A nanobody against a Streptomyces ATP-binding protein

The target is an ATP-binding protein from Streptomyces, or possibly one domain of it: MQGVPVRAAEARNFVHDLLHKIGSPVDDLALVDALLVTTELVTNAQRHGGGLTGFTARVVEGCLEVAVEDGSAHCPAAASPQTPGRDPGATGGYGWPLIQRLARSVEITATVTGKTIRVILPL

The starting binder is a nanobody of 121 residues: QLQLVESGGGLVQAGGSMRLSCAASGTLRIYAMGWHRQAPGKQRELVARIDSGGTDYDDSVKGRFTISRDNTKNTVYLQMNSLKVEDTAVYYCAAFTWYFGAYVVSLRAYWGQGTQVTVSS

Predicted structure:
């Protein structure tokens, strides 16, 4: 076990509640994308990033910023949509390419303890 | 804000025992507390954590280290038994809180200053 055990469902529910309380309608597809990306980012940090050490979801000017900090300097591999023999149940095989496809931007920054992955999503 | 004060580090022989303490003060509700360590030339890594759902340990310390919490004092302890030279590191207490704002939700980490644990052969 590495990092703080924030369950993906908890983070997803907090983001859901955030997007509902901002008072303006969020497109249904944008909501689904936001929750999916949040889930994949948290799951990736827990399984591959040495554990989650920070999480922020912030609504700024019509976008959602989701930032996850973990304890590993290891960057996710560049997306390969053609991975042969990929198991649909395998963690990480869907997550990173999906994040890259849905995000307006993705930024990875090294930290003293690992890295931060910051994703911007249109709402 | 949270302030974390660690105590209990020092020098110990391999096979020995040591207990670390970390007292949290402040007004924030604490979601989780834990201990991390950083050995020379390595990244900081989780050692043990405790929250309302229980405890968890890095595989390298399981069975030798025990984390516990006294909620009445906002204090977490790490009992370290059967210490090995590879346990030598700076040990940091960590506390995590959720912040909920109008346009943000955030998990925030607070760290102690660290305490040196040195295990000699």
């Amino acid at each position: 076990m590495q990092g703080v055990p924030v369950r993906a469902a908890e983070a997803r529910n907090f983001v859901h509640d955030l997007l509902h309380k901002i008072g303006s309608p969020v497109d249904d597809l944008a909501l689904v994308d936001a929750l999916l990306v949040t889930t994949e980012l948290v799951t990736n940090a827990q399984r591959h990033g040495g554990g989650l050490t920070g999480f922020t979801a912030r609504v700024v000017e019509g976008c959602l910023e989701v930032a996850v900090e973990d304890g590993s300097a290891h960057c996710p591999a560049a997306a390969s949509p053609q991975t042969p023999g990929r198991d649909p149940g395998a963690t990480g095989g869907y997550g990173w390419p999906l994040i890259q496809r849905l995000a307006r931007s993705v930024e990875i920054t090294a930290t003293v303890t690992g890295k931060t992955i910051r994703v911007i999503l249109p709402l | 804000q949270l302030q974390l004060v660690e105590s209990g580090g020092g020098l110990v022989q391999a096979g020995g025992s040591m207990r670390l303490s970390c007292a949290a003060s402040g007004t924030l509700r604490i979601y989780a507390m834990g201990w991390h360590r950083q050995a020379p030339g390595k990244q900081r890594e989780l050692v043990a954590r405790i929250d309302s759902g229980g405890t968890d340990y890095d595989d390298s310390v399981k069975g030798r280290f025990t984390i516990s919490r006294d909620n009445t004092k906002n204090t977490v302890y790490l009992q370290m038994n059967s210490l090995k030279v590879e346990d030598t590191a700076v040990y940091y207490c960590a506390a995590f809180t959720w912040y909920f704002g109008a346009y943000v939700v955030s998990l925030r980490a607070y760290w102690g200053q660290g305490t040196q644990v040195t295990v000699s052969s």

The site on the target comprises an N-terminal loop (M1 to R7), a helical face bearing E10, F14 and K21, and a strand running from T53 to V59. The binder's CDR3 pairs with that strand through backbone hydrogen bonds from Y103, V105 and L107. Numbering is sequential along each chain and follows no antibody scheme. Structures and outcomes alike are computed, with no laboratory measurement behind them. Each step is compared with the baseline, the best design up to that point.

The first change is A102Q, at a CDR3 alanine that only grazes target L18, K21 and I22. It is predicted to make no difference to binding. Glutamine stays just as loosely associated with those residues, which suggests a peripheral position with room to spare. Alanine is retained.

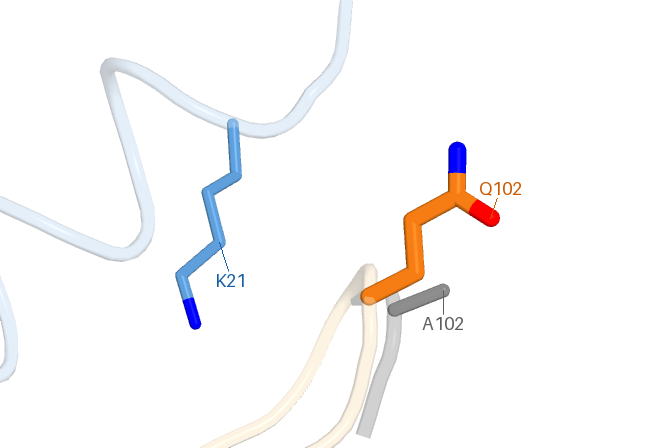
A102Q beside target K21, with the old side chain gray, the new one orange and the target blue. Here and below, any dashes link polar atoms that lie close in one sampled model; the text goes by what most predictions agree on, which may be fewer bonds.

V104Q and V105Q replace two valines. The first rests on target R58, while the second lies against target F14 and A57 and pairs with the A57 backbone. In predicted binding, this is a large step backward. The binder can no longer be placed reliably. A polar amide may be ill suited to the surface around target F14, but neither change is tested alone.

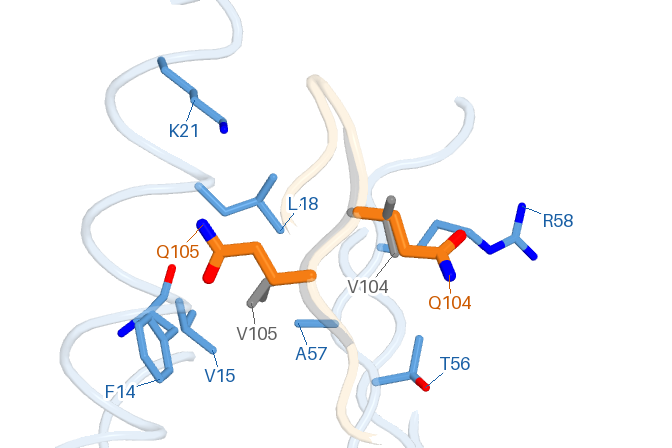
V104Q and V105Q among target residues including F14, A57 and R58.

D56S alters a CDR2 residue that brushes target M1, and L107I alters one that meets target F55 through both backbone and side chain. The prediction is impaired binding. S56 has no stable partner. I107 keeps the leucine's contacts and adds target V6 and F14, but the binder shifts and its W98 leaves target F55. Added local contacts need not mean a better overall fit.

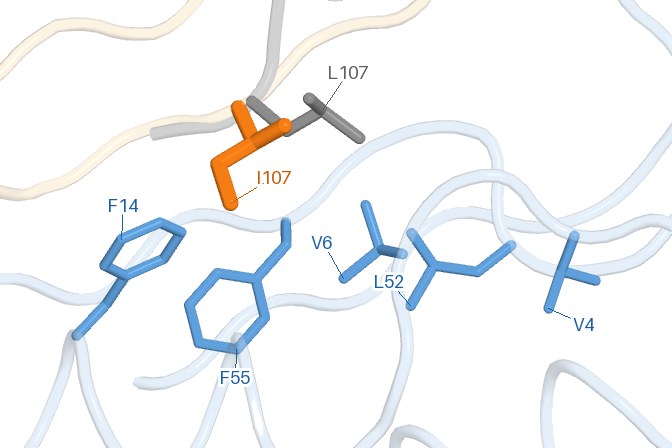
L107I with target V6, F14 and F55.

S106R lengthens a side chain that sits against target T56. It is expected to leave binding unchanged, and serine stays. The arginine comes near the like charge of target R58, while binder A109 gains contact with target T53, so a small cost and a small benefit may cancel.

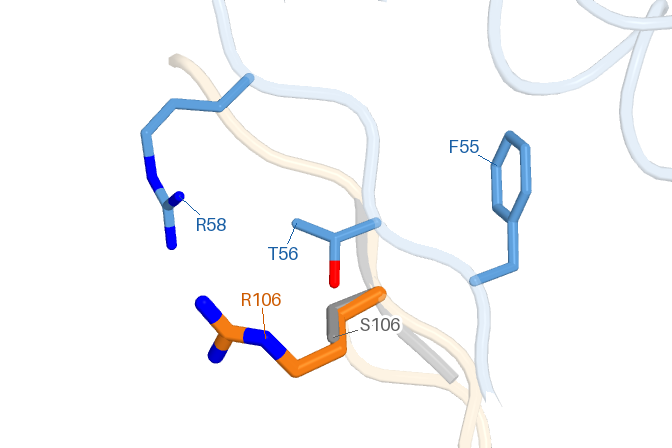
S106R near target F55, T56 and R58.

W98I replaces a CDR3 tryptophan lying against target F14 and F55. For modelled binding, it is an improvement, and it enters the baseline. Isoleucine keeps only the F14 contact, but the binder resettles: its Y31 and L107 now reach F14 too, and its R108 forms a salt bridge with target E69. The smaller hydrophobic residue plausibly lets its neighbors close in.

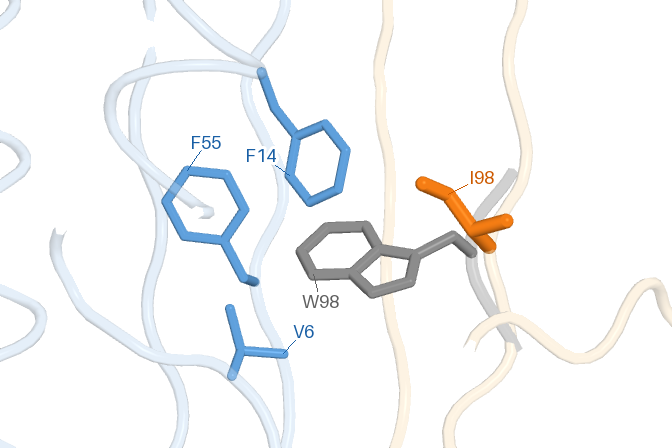
W98I beside target V6, F14 and F55.

D51N removes a CDR2 negative charge close to target E10, and F100D replaces a ring that rests on target F14. The computed outcome is improved binding, and both changes are carried forward. N51 hydrogen-bonds to E10 and D100 forms a salt bridge with target K21, although the side chain of binder L107 loses target F55. Relief of repulsion and the new charge pair are both reasonable explanations, and their shares cannot be separated.

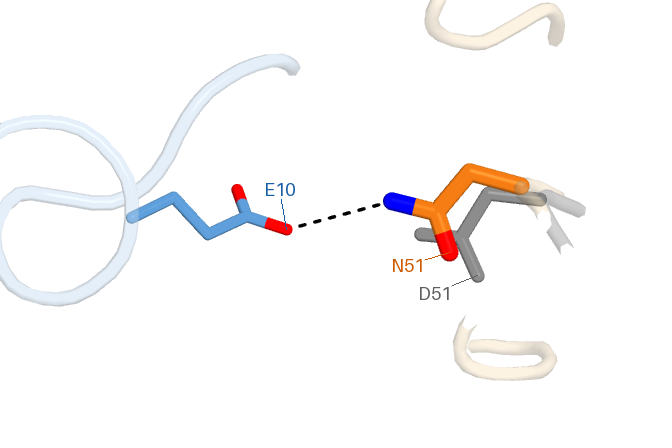
D51N next to target E10.

A32F and A109Y put rings in place of two alanines. A32, in CDR1, scarcely reaches target P5, while A109 touches target T53 and pairs with its backbone. Together the changes are predicted to impair binding severely. Both rings lie against P5 and the T53 contacts survive, but binder N51 loses its hydrogen bond to target E10. The added bulk may disturb the fit nearby.

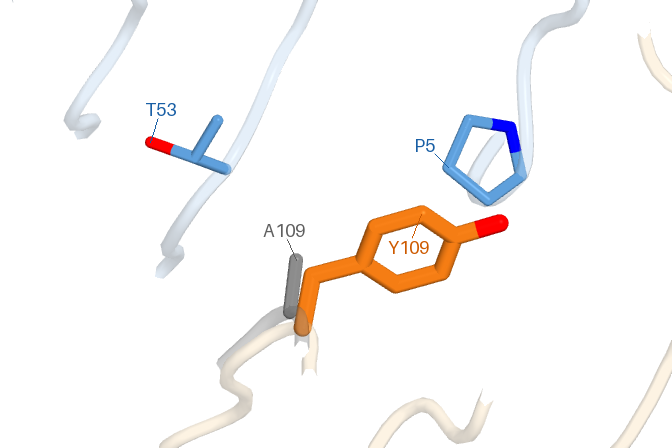
A109Y with target P5 and T53.

A109P changes the same alanine alone, with its backbone bond to target T53. In expected binding, it falls behind the baseline. Proline still touches T53, but the bond is gone, as is the contact of binder F96 with T53, though L107 regains target F55. Proline has no amide hydrogen and restricts the backbone, either of which could explain the broken pairing.

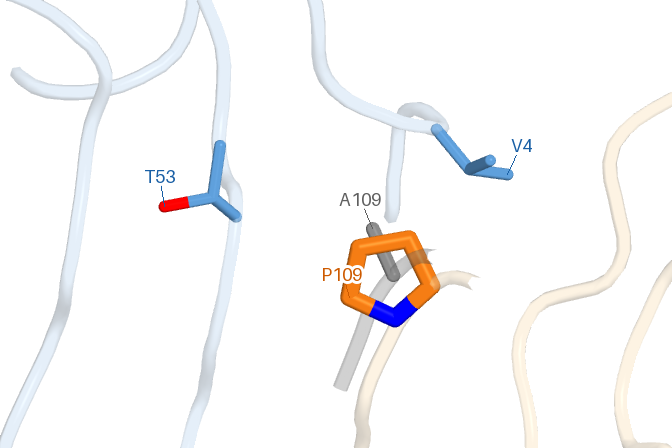
A109P beside target V4 and T53.

V104P and L107N alter the valine on target R58 and the leucine that touches target F14 and pairs with the F55 backbone. The computed result is greatly impaired binding, with no dependable placement of the binder. Proline could distort the paired strand, and asparagine could leave a polar group in hydrophobic surroundings. Either might be responsible.

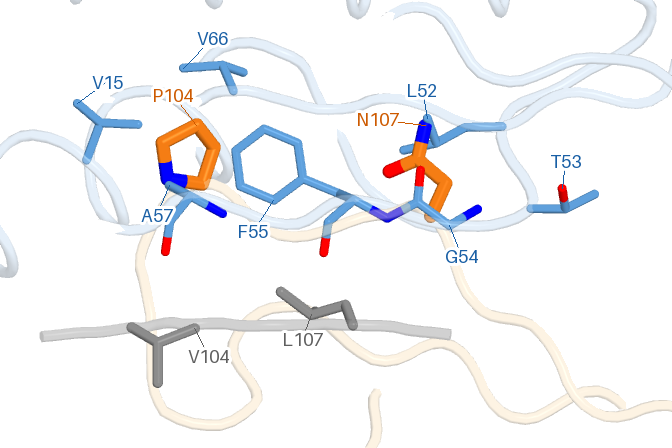
V104P and L107N, overlaid on the baseline's pose, with target residues including F55 and A57.

S106W replaces the serine, which in this baseline both touches target T56 and hydrogen-bonds to it. The change is expected to weaken binding a great deal. Tryptophan keeps the contact without the bond, and the binder shifts, bringing L107 onto target F55 but parting R108 from target E69. Since the long, flexible arginine is tolerated in an earlier baseline, rigid bulk is the likelier problem than length.

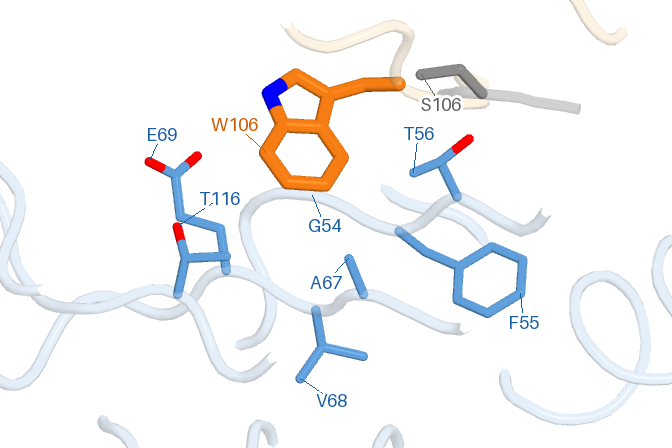
S106W among target residues including F55, T56 and E69.

R49M removes a CDR2 arginine that lies on target P5, hydrogen-bonds to its backbone and forms a salt bridge with target E10, while sitting near the positive target R7. In predicted binding, it is a step backward. Methionine keeps only the nonpolar contact with P5, and binder Y31 no longer rests against E10. The arginine's polar bonds appear to be worth more than any repulsion from R7 costs.

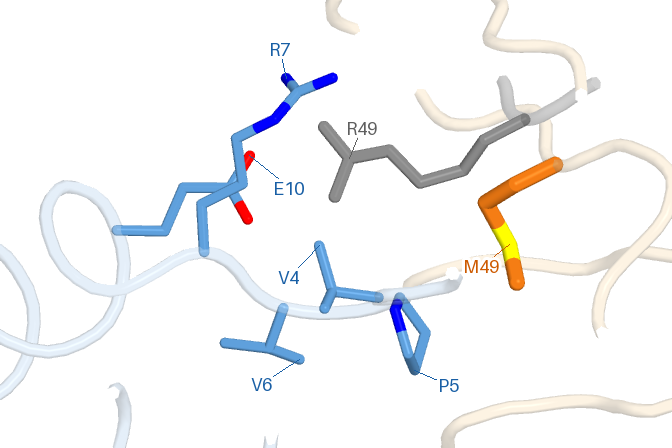
R49M with target P5, R7 and E10.

G101W and L107Q replace a glycine whose backbone bonds to target K21 and the leucine that meets target F14 and the F55 backbone. The prediction is much poorer binding, and no trustworthy arrangement of the complex emerges. Tryptophan may crowd the loop or deny it a shape that glycine allows. This is also another heavy loss with a polar residue at 107, though each comes with a second change.

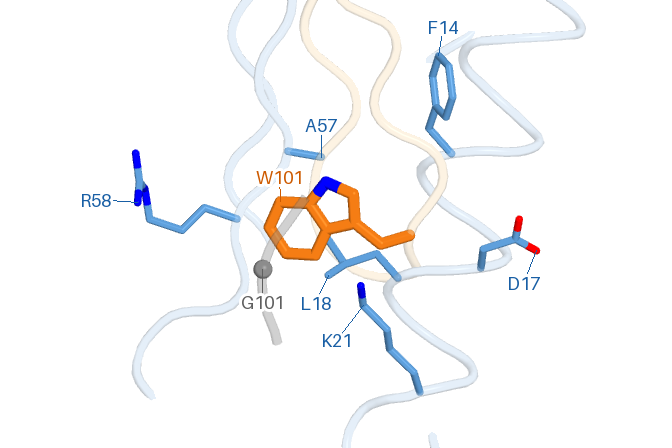
G101W, overlaid on the baseline's pose, near target F14, L18 and K21.

F96V trims a CDR3 side chain in contact with target P5, V6 and T53. It is predicted to improve binding, and it joins the baseline. Valine holds on to P5 and V6, while binder H36 reaches target G3, R49 lies against target R7, and S106 bonds to the backbone of target F55. Binder D100 loses its salt bridge, and the side chains at 96 and 109 leave T53. The smaller residue seems to allow closer seating against the N-terminal loop, outweighing those losses.

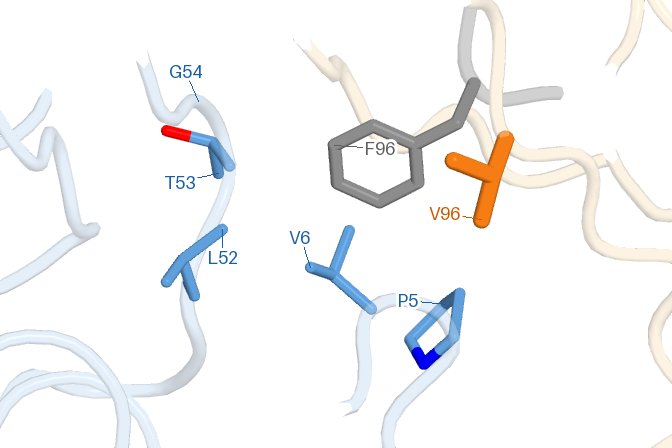
F96V beside target P5, V6 and T53.

Y31R replaces a CDR1 tyrosine that hydrogen-bonds to target E10 and lies across both E10 and F14. In modelled binding, it loses ground to the baseline. Arginine forms a salt bridge with E10 and still touches F14, yet binder R49 loses its bond to target P5 and its contact with R7, and S106 loses its bond to target F55. A second arginine at E10 may unsettle the network around the first.

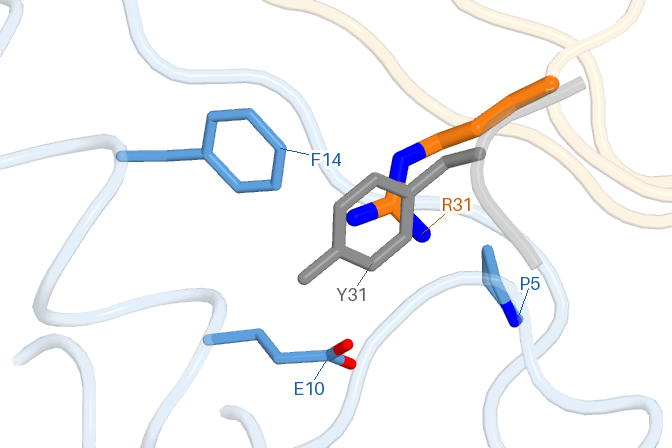
Y31R with target P5, E10 and F14.

S106N changes a serine that now touches target T56 and hydrogen-bonds to both T56 and the F55 backbone. The computed result is essentially unaltered binding, so serine remains. Asparagine makes both bonds, giving up the close fit on T56, while binder V105 gains contact with target A57. One small polar residue can apparently stand in for the other.

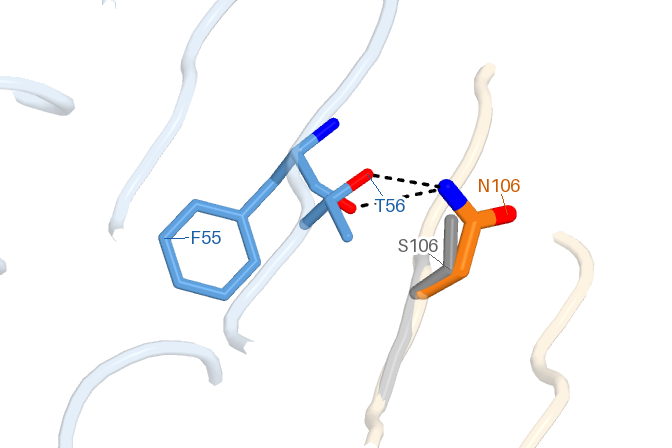
S106N next to target F55 and T56.

Y31H and A109R alter the tyrosine on target E10 and F14 and the alanine that now touches target P5 while pairing with T53. The combination is predicted to impair binding. R109 preserves the alanine's contacts, but H31 loses E10 and only skims F14. Binder R49 also loses its bonds to target P5 and E10 and its contact with R7. This points toward position 31 without isolating it.

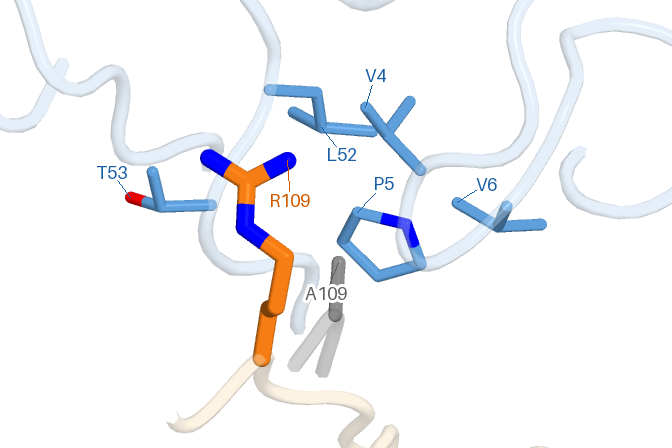
A109R among target residues including P5 and T53.

V105L enlarges the valine that touches target F14 and pairs with the A57 backbone. For expected binding, it is neither a gain nor a loss, and valine is kept. Leucine retains both interactions and adds target V15, while binder L107 reaches target A11 and S106 fits less closely on target T56. There appears to be room for another carbon, but little reward for it.

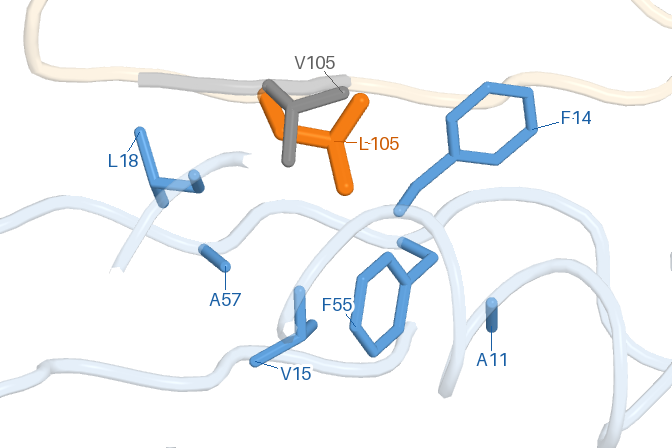
V105L with target F14, V15 and A57.

The best design overall carries D51N, F96V, W98I and F100D, and is predicted to bind far better than the start: QLQLVESGGGLVQAGGSMRLSCAASGTLRIYAMGWHRQAPGKQRELVARINSGGTDYDDSVKGRFTISRDNTKNTVYLQMNSLKVEDTAVYYCAAVTIYDGAYVVSLRAYWGQGTQVTVSS

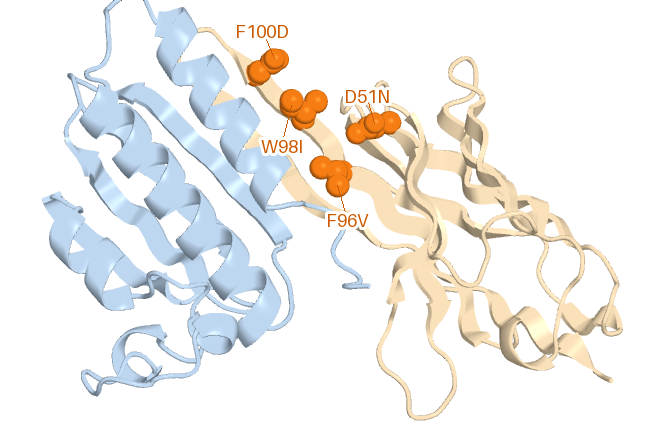
The final complex, with the target pale blue, the binder pale orange and the changed side chains as orange spheres.

The predictions favor a binder whose CDR3 pairs with the target's strand, joining the backbones of Y103, V105, L107 and A109 to target V59, A57, F55 and T53. Around target F14 they favor moderately sized hydrophobic side chains: isoleucine at 98, valine or leucine at 105, and leucine at 107, although alternatives at 107 appear only in paired changes. Valine at 96 suits the N-terminal loop better than phenylalanine does.

On the polar side, target E10 is best met by binder Y31 and R49, possibly helped by a neutral residue at 51, while binder R108 pairs with target E69. Position 106 accepts serine, asparagine or arginine, and 102 accepts alanine or glutamine. The predictions disfavor tryptophan at 106, proline at 109, arginine at 31 and methionine at 49. On the weaker evidence of paired changes, they also argue against polar amides at 104, 105 and 107, proline at 104, and large rings at 32, 101 and 109.